The target is a GyrI-like domain-containing protein from Streptomyces.

Target sequence: LGRTQLAVEALRELLDPEAERTAALDVMPAQQVFAVSLDVPEGADLSWYDSAMRDLDAAAGRRPVLPAGGRYEHELFTEGHGRATVYLPADVPLPPGAPDTVRELRLPRRTAVVATHLGPHDDLDLTYGAVGSFAARNGLRAQSIVEEVYLVGPRDTDEPDRWRTLVAWLVEPDAD

Starting minibinder sequence: MSNLFKLIGLNIELADNEYELDQFLIAYDAGSDMSDEETEERAKELKEEHFKIKKKIEEARKEQ

This is the structural model for those sequences.
Amino acid sequence: LGRTQLAVEALRELLDPEAERTAALDVMPAQQVFAVSLDVPEGADLSWYDSAMRDLDAAAGRRPVLPAGGRYEHELFTEGHGRATVYLPADVPLPPGAPDTVRELRLPRRTAVVATHLGPHDDLDLTYGAVGSFAARNGLRAQSIVEEVYLVGPRDTDEPDRWRTLVAWLVEPDAD
Amino acid sequence: MSNLFKLIGLNIELADNEYELDQFLIAYDAGSDMSDEETEERAKELKEEHFKIKKKIEEARKEQ
Repeated sequence: LGRTQLAVEALRELLDPEAERTAALDVMPAQQVFAVSLDVPEGADLSWYDSAMRDLDAAAGRRPVLPAGGRYEHELFTEGHGRATVYLPADVPLPPGAPDTVRELRLPRRTAVVATHLGPHDDLDLTYGAVGSFAARNGLRAQSIVEEVYLVGPRDTDEPDRWRTLVAWLVEPDAD
Repeated sequence: MSNLFKLIGLNIELADNEYELDQFLIAYDAGSDMSDEETEERAKELKEEHFKIKKKIEEARKEQ
């Protein structure tokens, strides 16, 4: 129980064991999508997301049931500007007349720490905290990319309490 | 909205701190070459950074 050991044990108590109850390591499958990618400028409101989603809906025509998602470089959050890709699952080629902003993209099979956020997004950061703590406690090296999948979102309901958002923080797969 | 992005960014910073904290603990448990004094200084730095970030989160949430 030396002084050095006590200092180290105090650090050990900072790693939250409750994160393992709300997050998990998982694999997101490879997926064909229609996508809109852009550099989000500092200070932007959410009009870029709404515009991207409108273009994606135009490309998809009849609205598919499958959830939309976003793939975000972490600088968007830590620097206030950065790369965003909004996407909508698709298993057909882009139709003629789709907006110029829309591209076909294949998302790779990817390993992530995931958690599902319930309800409005004003406290979504708590779900990011849980995912981050899980990665840290498990020695997982996080990539600079996070994804959000809007399992139940504004496209489905105008009642935010019913929203369900999957937060996926991409990690490097274990070498073994 | 801008405040939510800030809060998410702070949680990313916290996760980085927690990763470094975990890596430090792994090294210590495996028999690090650091002296007791170096170990205590590093532990202090990691702990101070941890709570600095948590305070920023708390302050940002009050602005919502």

Nothing here was tested at the bench: the structures and all changes in binding are computed predictions.

## Design 1: position 22

What does p.Asp22Asn do in the binder's first helix?

Result: The design is expected to be a stronger binder and becomes the running best. Asp22 rests against target Ala136, whereas Asn22 touches target Leu15 and Arg137 and hydrogen-bonds to the backbone of Ala136 and Arg137. An amide can donate hydrogen bonds that a carboxylate cannot, which may suit the end of this target helix.

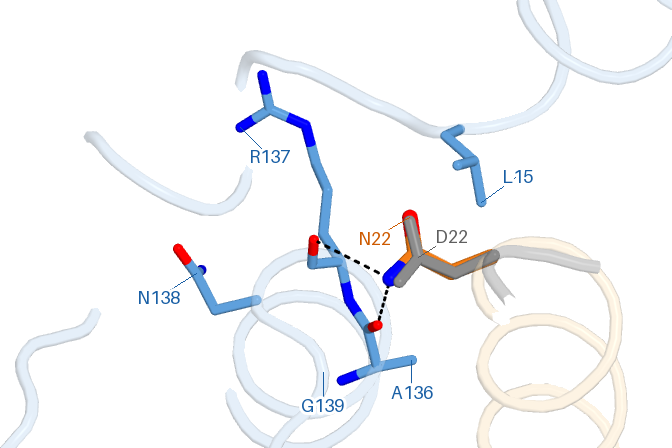
The p.Asp22Asn site near target Leu15, Ala136 and Arg137, with the old side chain gray, the new one orange and target residues blue. Here and below, any dashes link polar atoms that lie close in one sampled model; the text follows the consensus of the predictions, so the two can differ.

## Design 2: position 4

How does p.Leu4Lys, near the start of the first helix, fare?

Result: Predicted binding is about the same, so the running best stands. Leu4 meets target His121 and Leu124, while Lys4 keeps only His121. Binder Asn22 also regains target Ala136. The Leu124 contact seems dispensable.

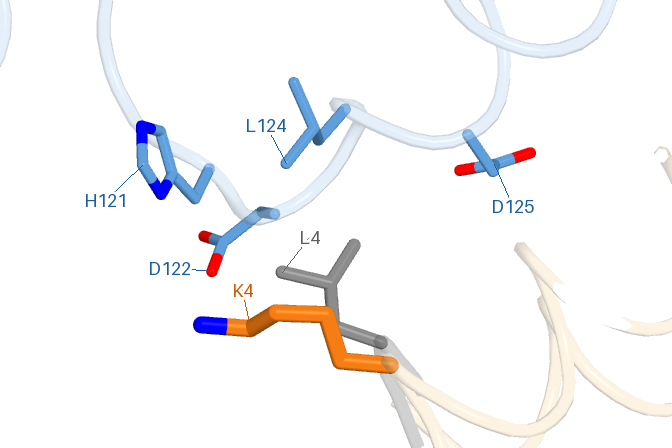
The p.Leu4Lys site with target His121 and Leu124.

## Design 3: positions 12 and 47

What happens with p.Ile12Gln in the first helix and p.Lys47Tyr in the second?

Result: The pair is expected to bind much like the running best and is not kept. Gln12 retains target His74 and Trp169 but gives up Phe77 and Thr78. Tyr47 lies against target Ala10, Leu11 and Leu14, which lysine only grazes. A gain may offset a loss, but the effects cannot be separated.

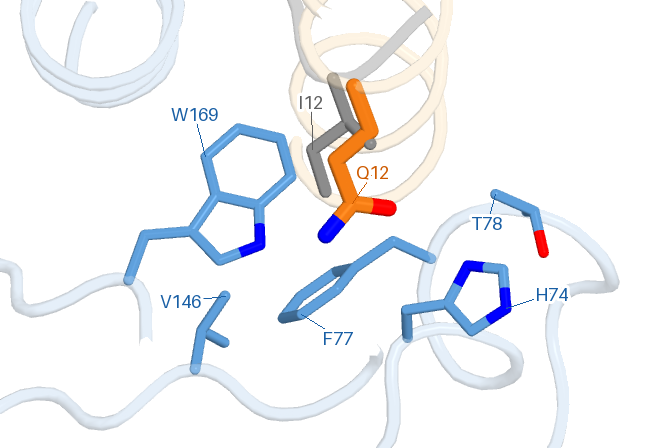
The p.Ile12Gln site with target His74, Phe77, Thr78 and Trp169.

## Design 4: position 46

Does p.Leu46Glu, in the binder's second helix, make a difference?

Result: No real change in binding is predicted, and leucine stays. Both side chains touch target Leu11, though binder Phe24 loses target Val8. Glutamate's methylene groups may supply enough nonpolar surface here.

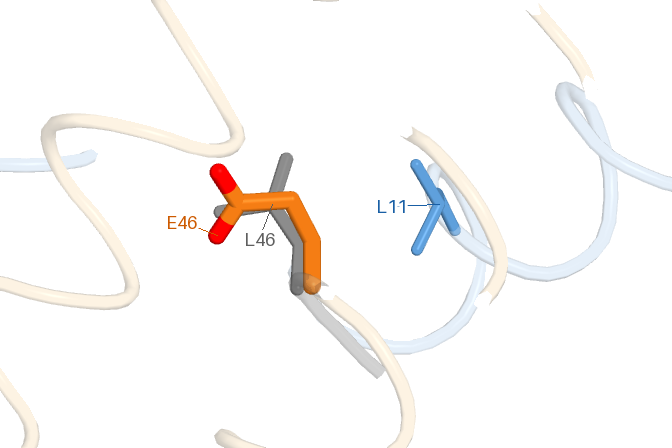
The p.Leu46Glu site with target Leu11.

## Design 5: position 21

What comes of swapping isomers in the first helix with p.Leu21Ile?

Result: A stronger binder is expected, and this becomes the running best. Leu21 touches target Leu11, Leu14 and Leu15; Ile21 lets go of Leu14, while binder Asn22 regains target Ala136. Branching closer to the backbone may fit this leucine patch better, though the contacts alone do not explain the gain.

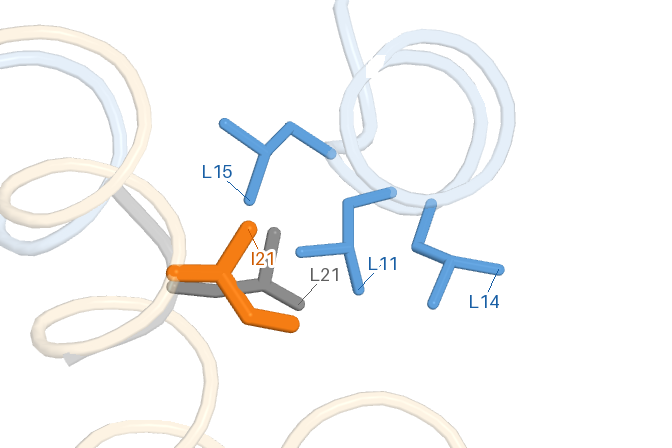
The p.Leu21Ile site with target Leu11, Leu14 and Leu15.

## Design 6: positions 16 and 26

How do p.Asp16Glu and p.Ile26Val, both in the first helix, affect the design?

Result: Together they are expected to make a stronger binder, and both join the running best. Neither position touches the target consistently, before or after. Nearby, binder Leu25 gains target Leu11 and binder Asn22 loses target Leu15. The effect may be indirect, perhaps through glutamate's greater preference for helices, but neither mutation can be credited alone.

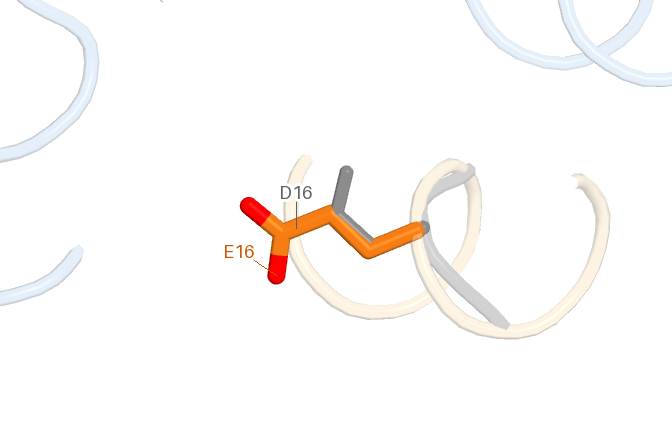
The p.Asp16Glu site, with no target residue close enough to draw.

## Design 7: position 18

What does p.Glu18Leu do midway along the first helix?

Result: This design is expected to be a weaker binder and is set aside. Glu18 leans on target Leu15 and hydrogen-bonds to Ser133. Leucine touches both, but its side chain cannot form that bond, a likely source of the loss.

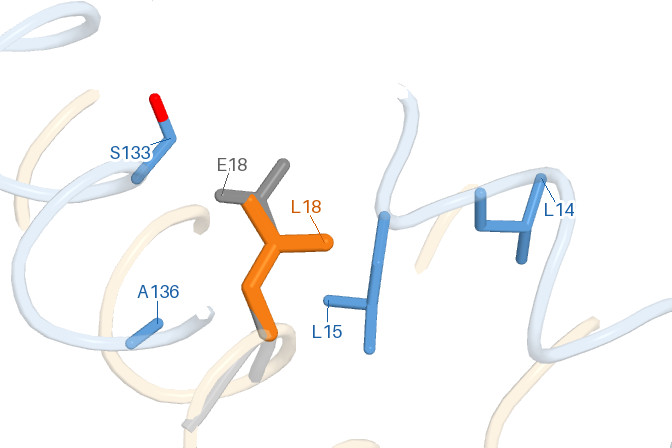
The p.Glu18Leu site with target Leu15 and Ser133.

## Design 8: position 4

How does p.Leu4His compare with the running best?

Result: A weaker binder is expected, so Leu4 remains. Histidine keeps leucine's contacts with target His121 and Leu124 and adds a hydrogen bond to the His121 backbone. These contacts do not account for the decline, and since lysine is tolerated, polarity alone is an unlikely cause.

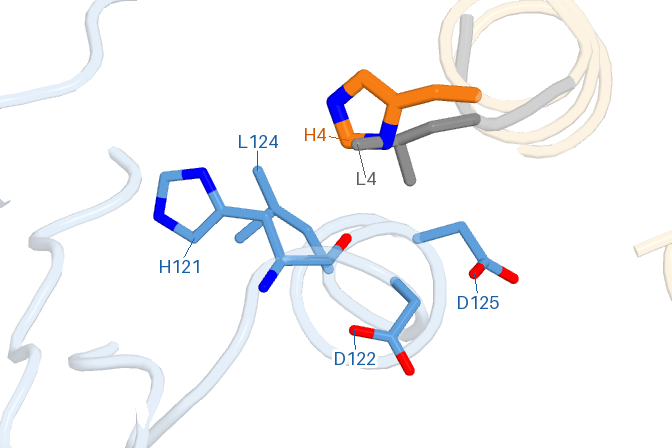
The p.Leu4His site with target His121 and Leu124.

## Design 9: position 24

Does removing a first-helix ring with p.Phe24Leu matter?

Result: Binding is expected to stay about level, and the running best holds. Phe24 covers target Val8 and Leu11, whereas Leu24 only brushes Leu11. Binder Leu25 switches from target Leu11 to Val8, which may compensate.

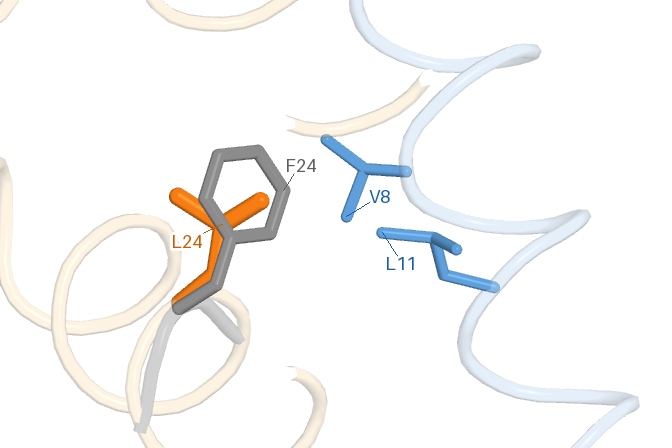
The p.Phe24Leu site with target Val8 and Leu11.

## Design 10: positions 5 and 39

What follows from p.Phe5Met in the first helix and p.Thr39Ile in the second?

Result: The design is expected to be a comparable binder, and neither mutation is kept. Met5 holds on to target Leu76 and Phe77 but loses target Leu46. Ile39 meets target Thr4, as threonine does. A flexible nonpolar chain may cover enough of this hydrophobic patch to stand in for the ring.

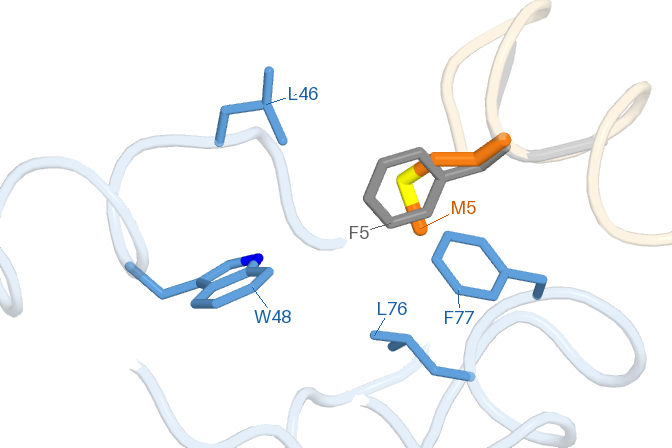
The p.Phe5Met site with target Leu46, Leu76 and Phe77.

## Design 11: position 63

What does the charge reversal p.Glu63Lys do at the end of the second helix?

Result: Predicted binding hardly moves, and Glu63 stays. Neither residue engages the target steadily, so the charge here probably matters little. A new contact between binder Met1 and target Gly80 brings no evident benefit.

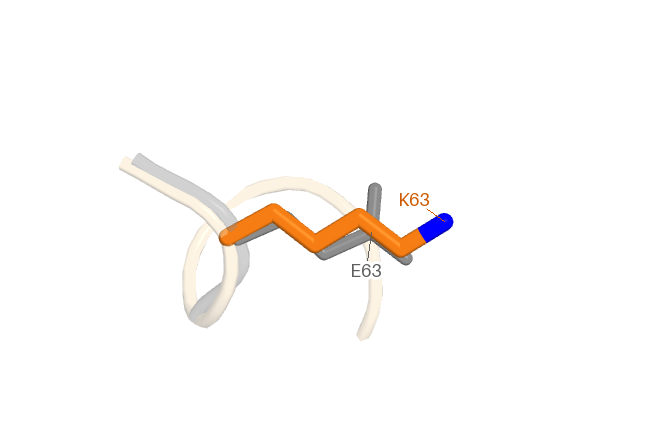
The p.Glu63Lys site, with no target residue close enough to draw.

## Design 12: position 29

How does the binder respond to p.Asp29Gln, late in the first helix?

Result: It is expected to be neither stronger nor weaker, leaving the running best in place. Asp29 forms a salt bridge with target Arg12, while neutral Gln29 finds no lasting partner. Binder Leu25 also loses target Leu11. The bridge may be worth little because water competes for both charges.

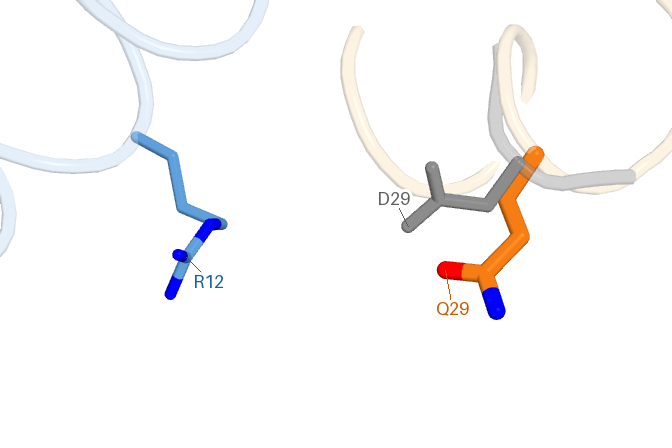
The p.Asp29Gln site with target Arg12.

## Design 13: positions 18 and 63

What happens when p.Glu18Leu and p.Glu63Lys are combined?

Result: The combination is expected to be a weaker binder and is dropped. Leu18 again touches target Leu15 and Ser133 without the hydrogen bond, and Lys63 stays clear of the target. The single mutations point to position 18 as the cause.

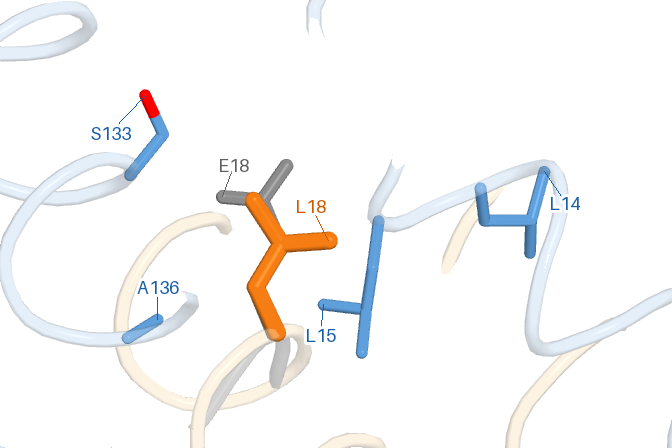
The p.Glu18Leu site with target Leu15 and Ser133.

## Design 14: position 12

What is the effect of trimming one carbon with p.Ile12Val?

Result: The expectation is a weaker binder, so Ile12 stays. Valine still meets target His74, Thr78 and Trp169 but no longer reaches Phe77, and binder Asn11 loses its hydrogen bond to target Asp125. Valine may underfill this aromatic site. Gln12 also loses Phe77 with no net penalty, but it is longer and comes with Tyr47.

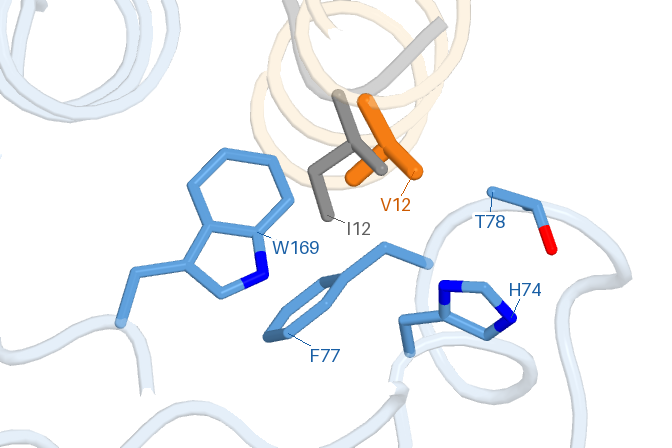
The p.Ile12Val site with target His74, Phe77, Thr78 and Trp169.

## Design 15: positions 11 and 15

How do p.Asn11Tyr and p.Ala15Gly, a turn apart in the first helix, work together?

Result: Similar binding is predicted, and the running best is unchanged. Tyr11 trades asparagine's hydrogen bond to target Asp125 for contact along Asp125, Leu126 and Tyr128, keeping Gly129. Ala15 sits against target Gly132 and Trp169, which Gly15 merely skims. Binder Gln64 loses its bond to the target Asp122 backbone. The ring's added surface may balance these losses.

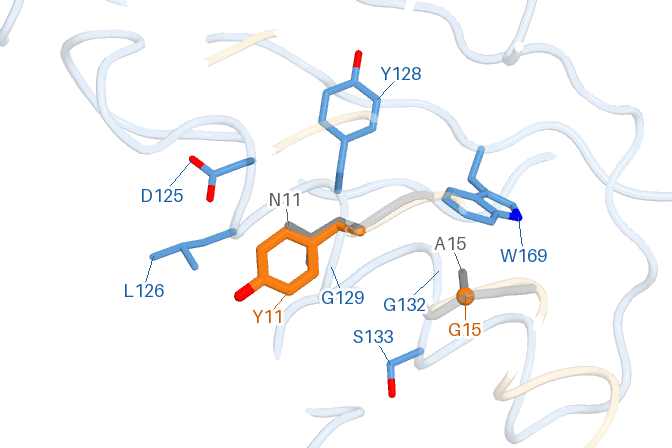
The p.Asn11Tyr and p.Ala15Gly sites with target Asp125, Tyr128, Gly129, Gly132 and Trp169.

## Design 16: position 24

What does adding a hydroxyl with p.Phe24Tyr achieve?

Result: An equivalent binder is expected, and Phe24 is retained. Tyrosine keeps target Leu11 but loses Val8. As with leucine, the ring's contact with Val8 appears optional.

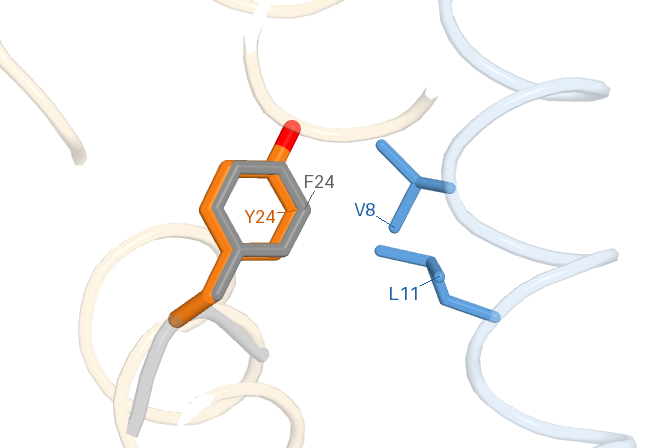
The p.Phe24Tyr site with target Val8 and Leu11.

## Design 17: positions 11 and 18

How does p.Asn11Tyr fare alongside p.Glu18Leu?

Result: This design is expected to be a much weaker binder and is not kept. The new side chains touch target Asp125 and Ser133 respectively but form neither original hydrogen bond. Binder Asn22 also loses target Ala136, and binder Gln64 its bond to target Asp122. The drop exceeds that of p.Glu18Leu alone, suggesting that Tyr11 adds a cost in this setting.

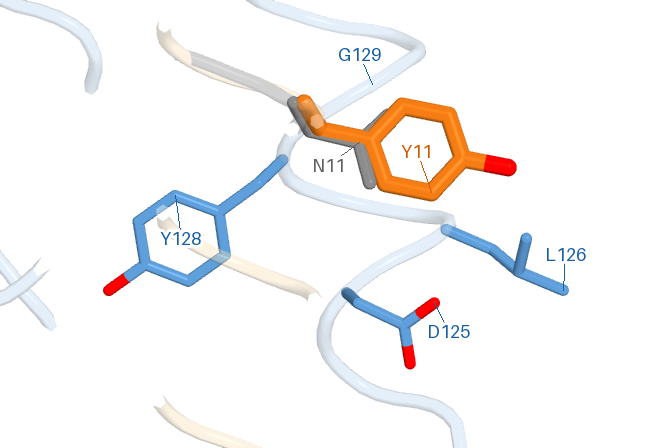
The p.Asn11Tyr site with target Asp125, Leu126 and Gly129.

## Design 18: position 18

What does an aromatic ring do here, through p.Glu18Tyr?

Result: A far weaker binder is expected, so Glu18 stays. Tyr18 keeps target Leu15 but loses Ser133 altogether. Its bulky ring probably cannot place the hydroxyl where glutamate's carboxylate sits.

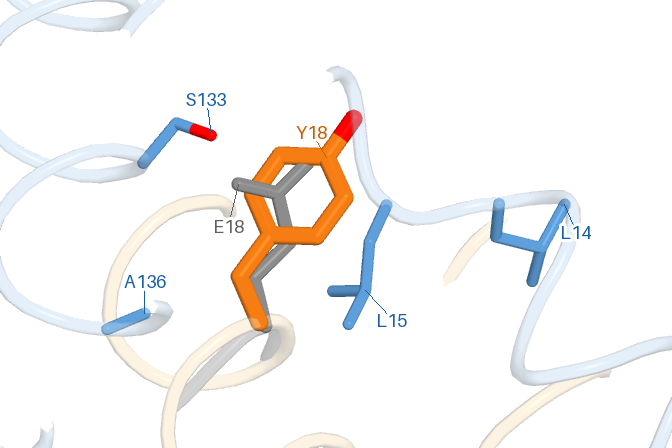
The p.Glu18Tyr site with target Leu15 and Ser133.

## Design 19: positions 5 and 8

What comes of p.Phe5Glu with p.Ile8Gly, early in the first helix?

Result: The design is expected to be a much weaker binder and is set aside. In the running best, Phe5 meets target Leu46, Leu76 and Phe77, and Ile8 meets target Phe77, Asp125 and Tyr128. The mutant cannot be placed reliably on the target, so its contacts are unknown. A charge in a hydrophobic patch and a helix-loosening glycine could each be responsible.

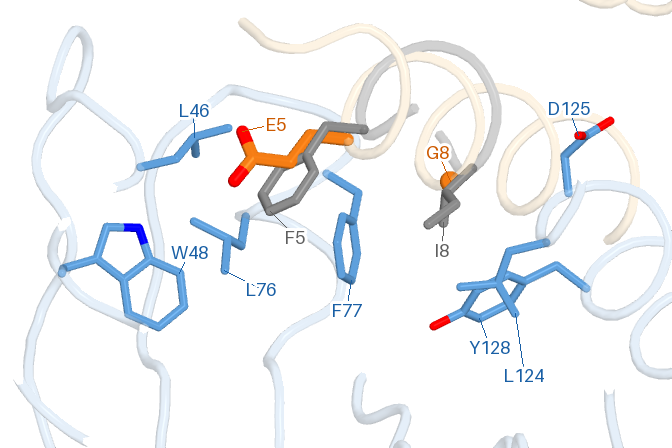
The p.Phe5Glu and p.Ile8Gly sites with target Leu46, Leu76, Phe77 and Tyr128.

## What the predictions favor

The overall best is design 6, carrying p.Asp16Glu, p.Leu21Ile, p.Asp22Asn and p.Ile26Val. It is expected to be a far stronger binder than the start, and its interface is modelled with confidence.

Final sequence: MSNLFKLIGLNIELAENEYEINQFLVAYDAGSDMSDEETEERAKELKEEHFKIKKKIEEARKEQ

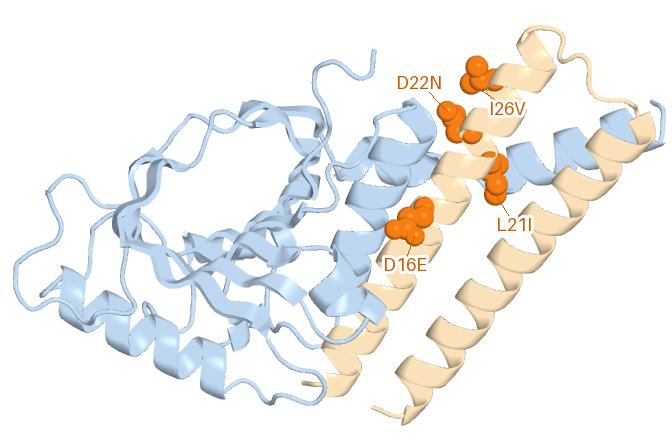
The whole final complex, with the target pale blue, the binder pale orange and side chains that differ from the start as orange spheres.

The predictions favor a first helix that lays nonpolar side chains around target Phe77: phenylalanine or perhaps methionine at binder position 5, and isoleucine at 8 and 12, although position 8 is never varied alone. Further along, they favor Glu18 bonded to target Ser133, Ile21 against target Leu11 and Leu15, and Asn22 beside target Ala136 and Arg137, even though the final model lacks asparagine's earlier backbone bonds. Glu16 and Val26 are favored as a pair, without direct contact.

In the second helix, Glu40 bonds to target Arg3 and Thr4, and Arg61 pairs with target Asp125, but neither is varied. Binder positions 24, 29, 46 and 63 tolerate the substitutions tried.

The predictions argue against leucine or tyrosine at binder position 18, valine at 12, histidine at 4, and Glu5 together with Gly8. They also discourage judging a side chain by added contacts alone, since a new hydrogen bond can accompany weaker predicted binding.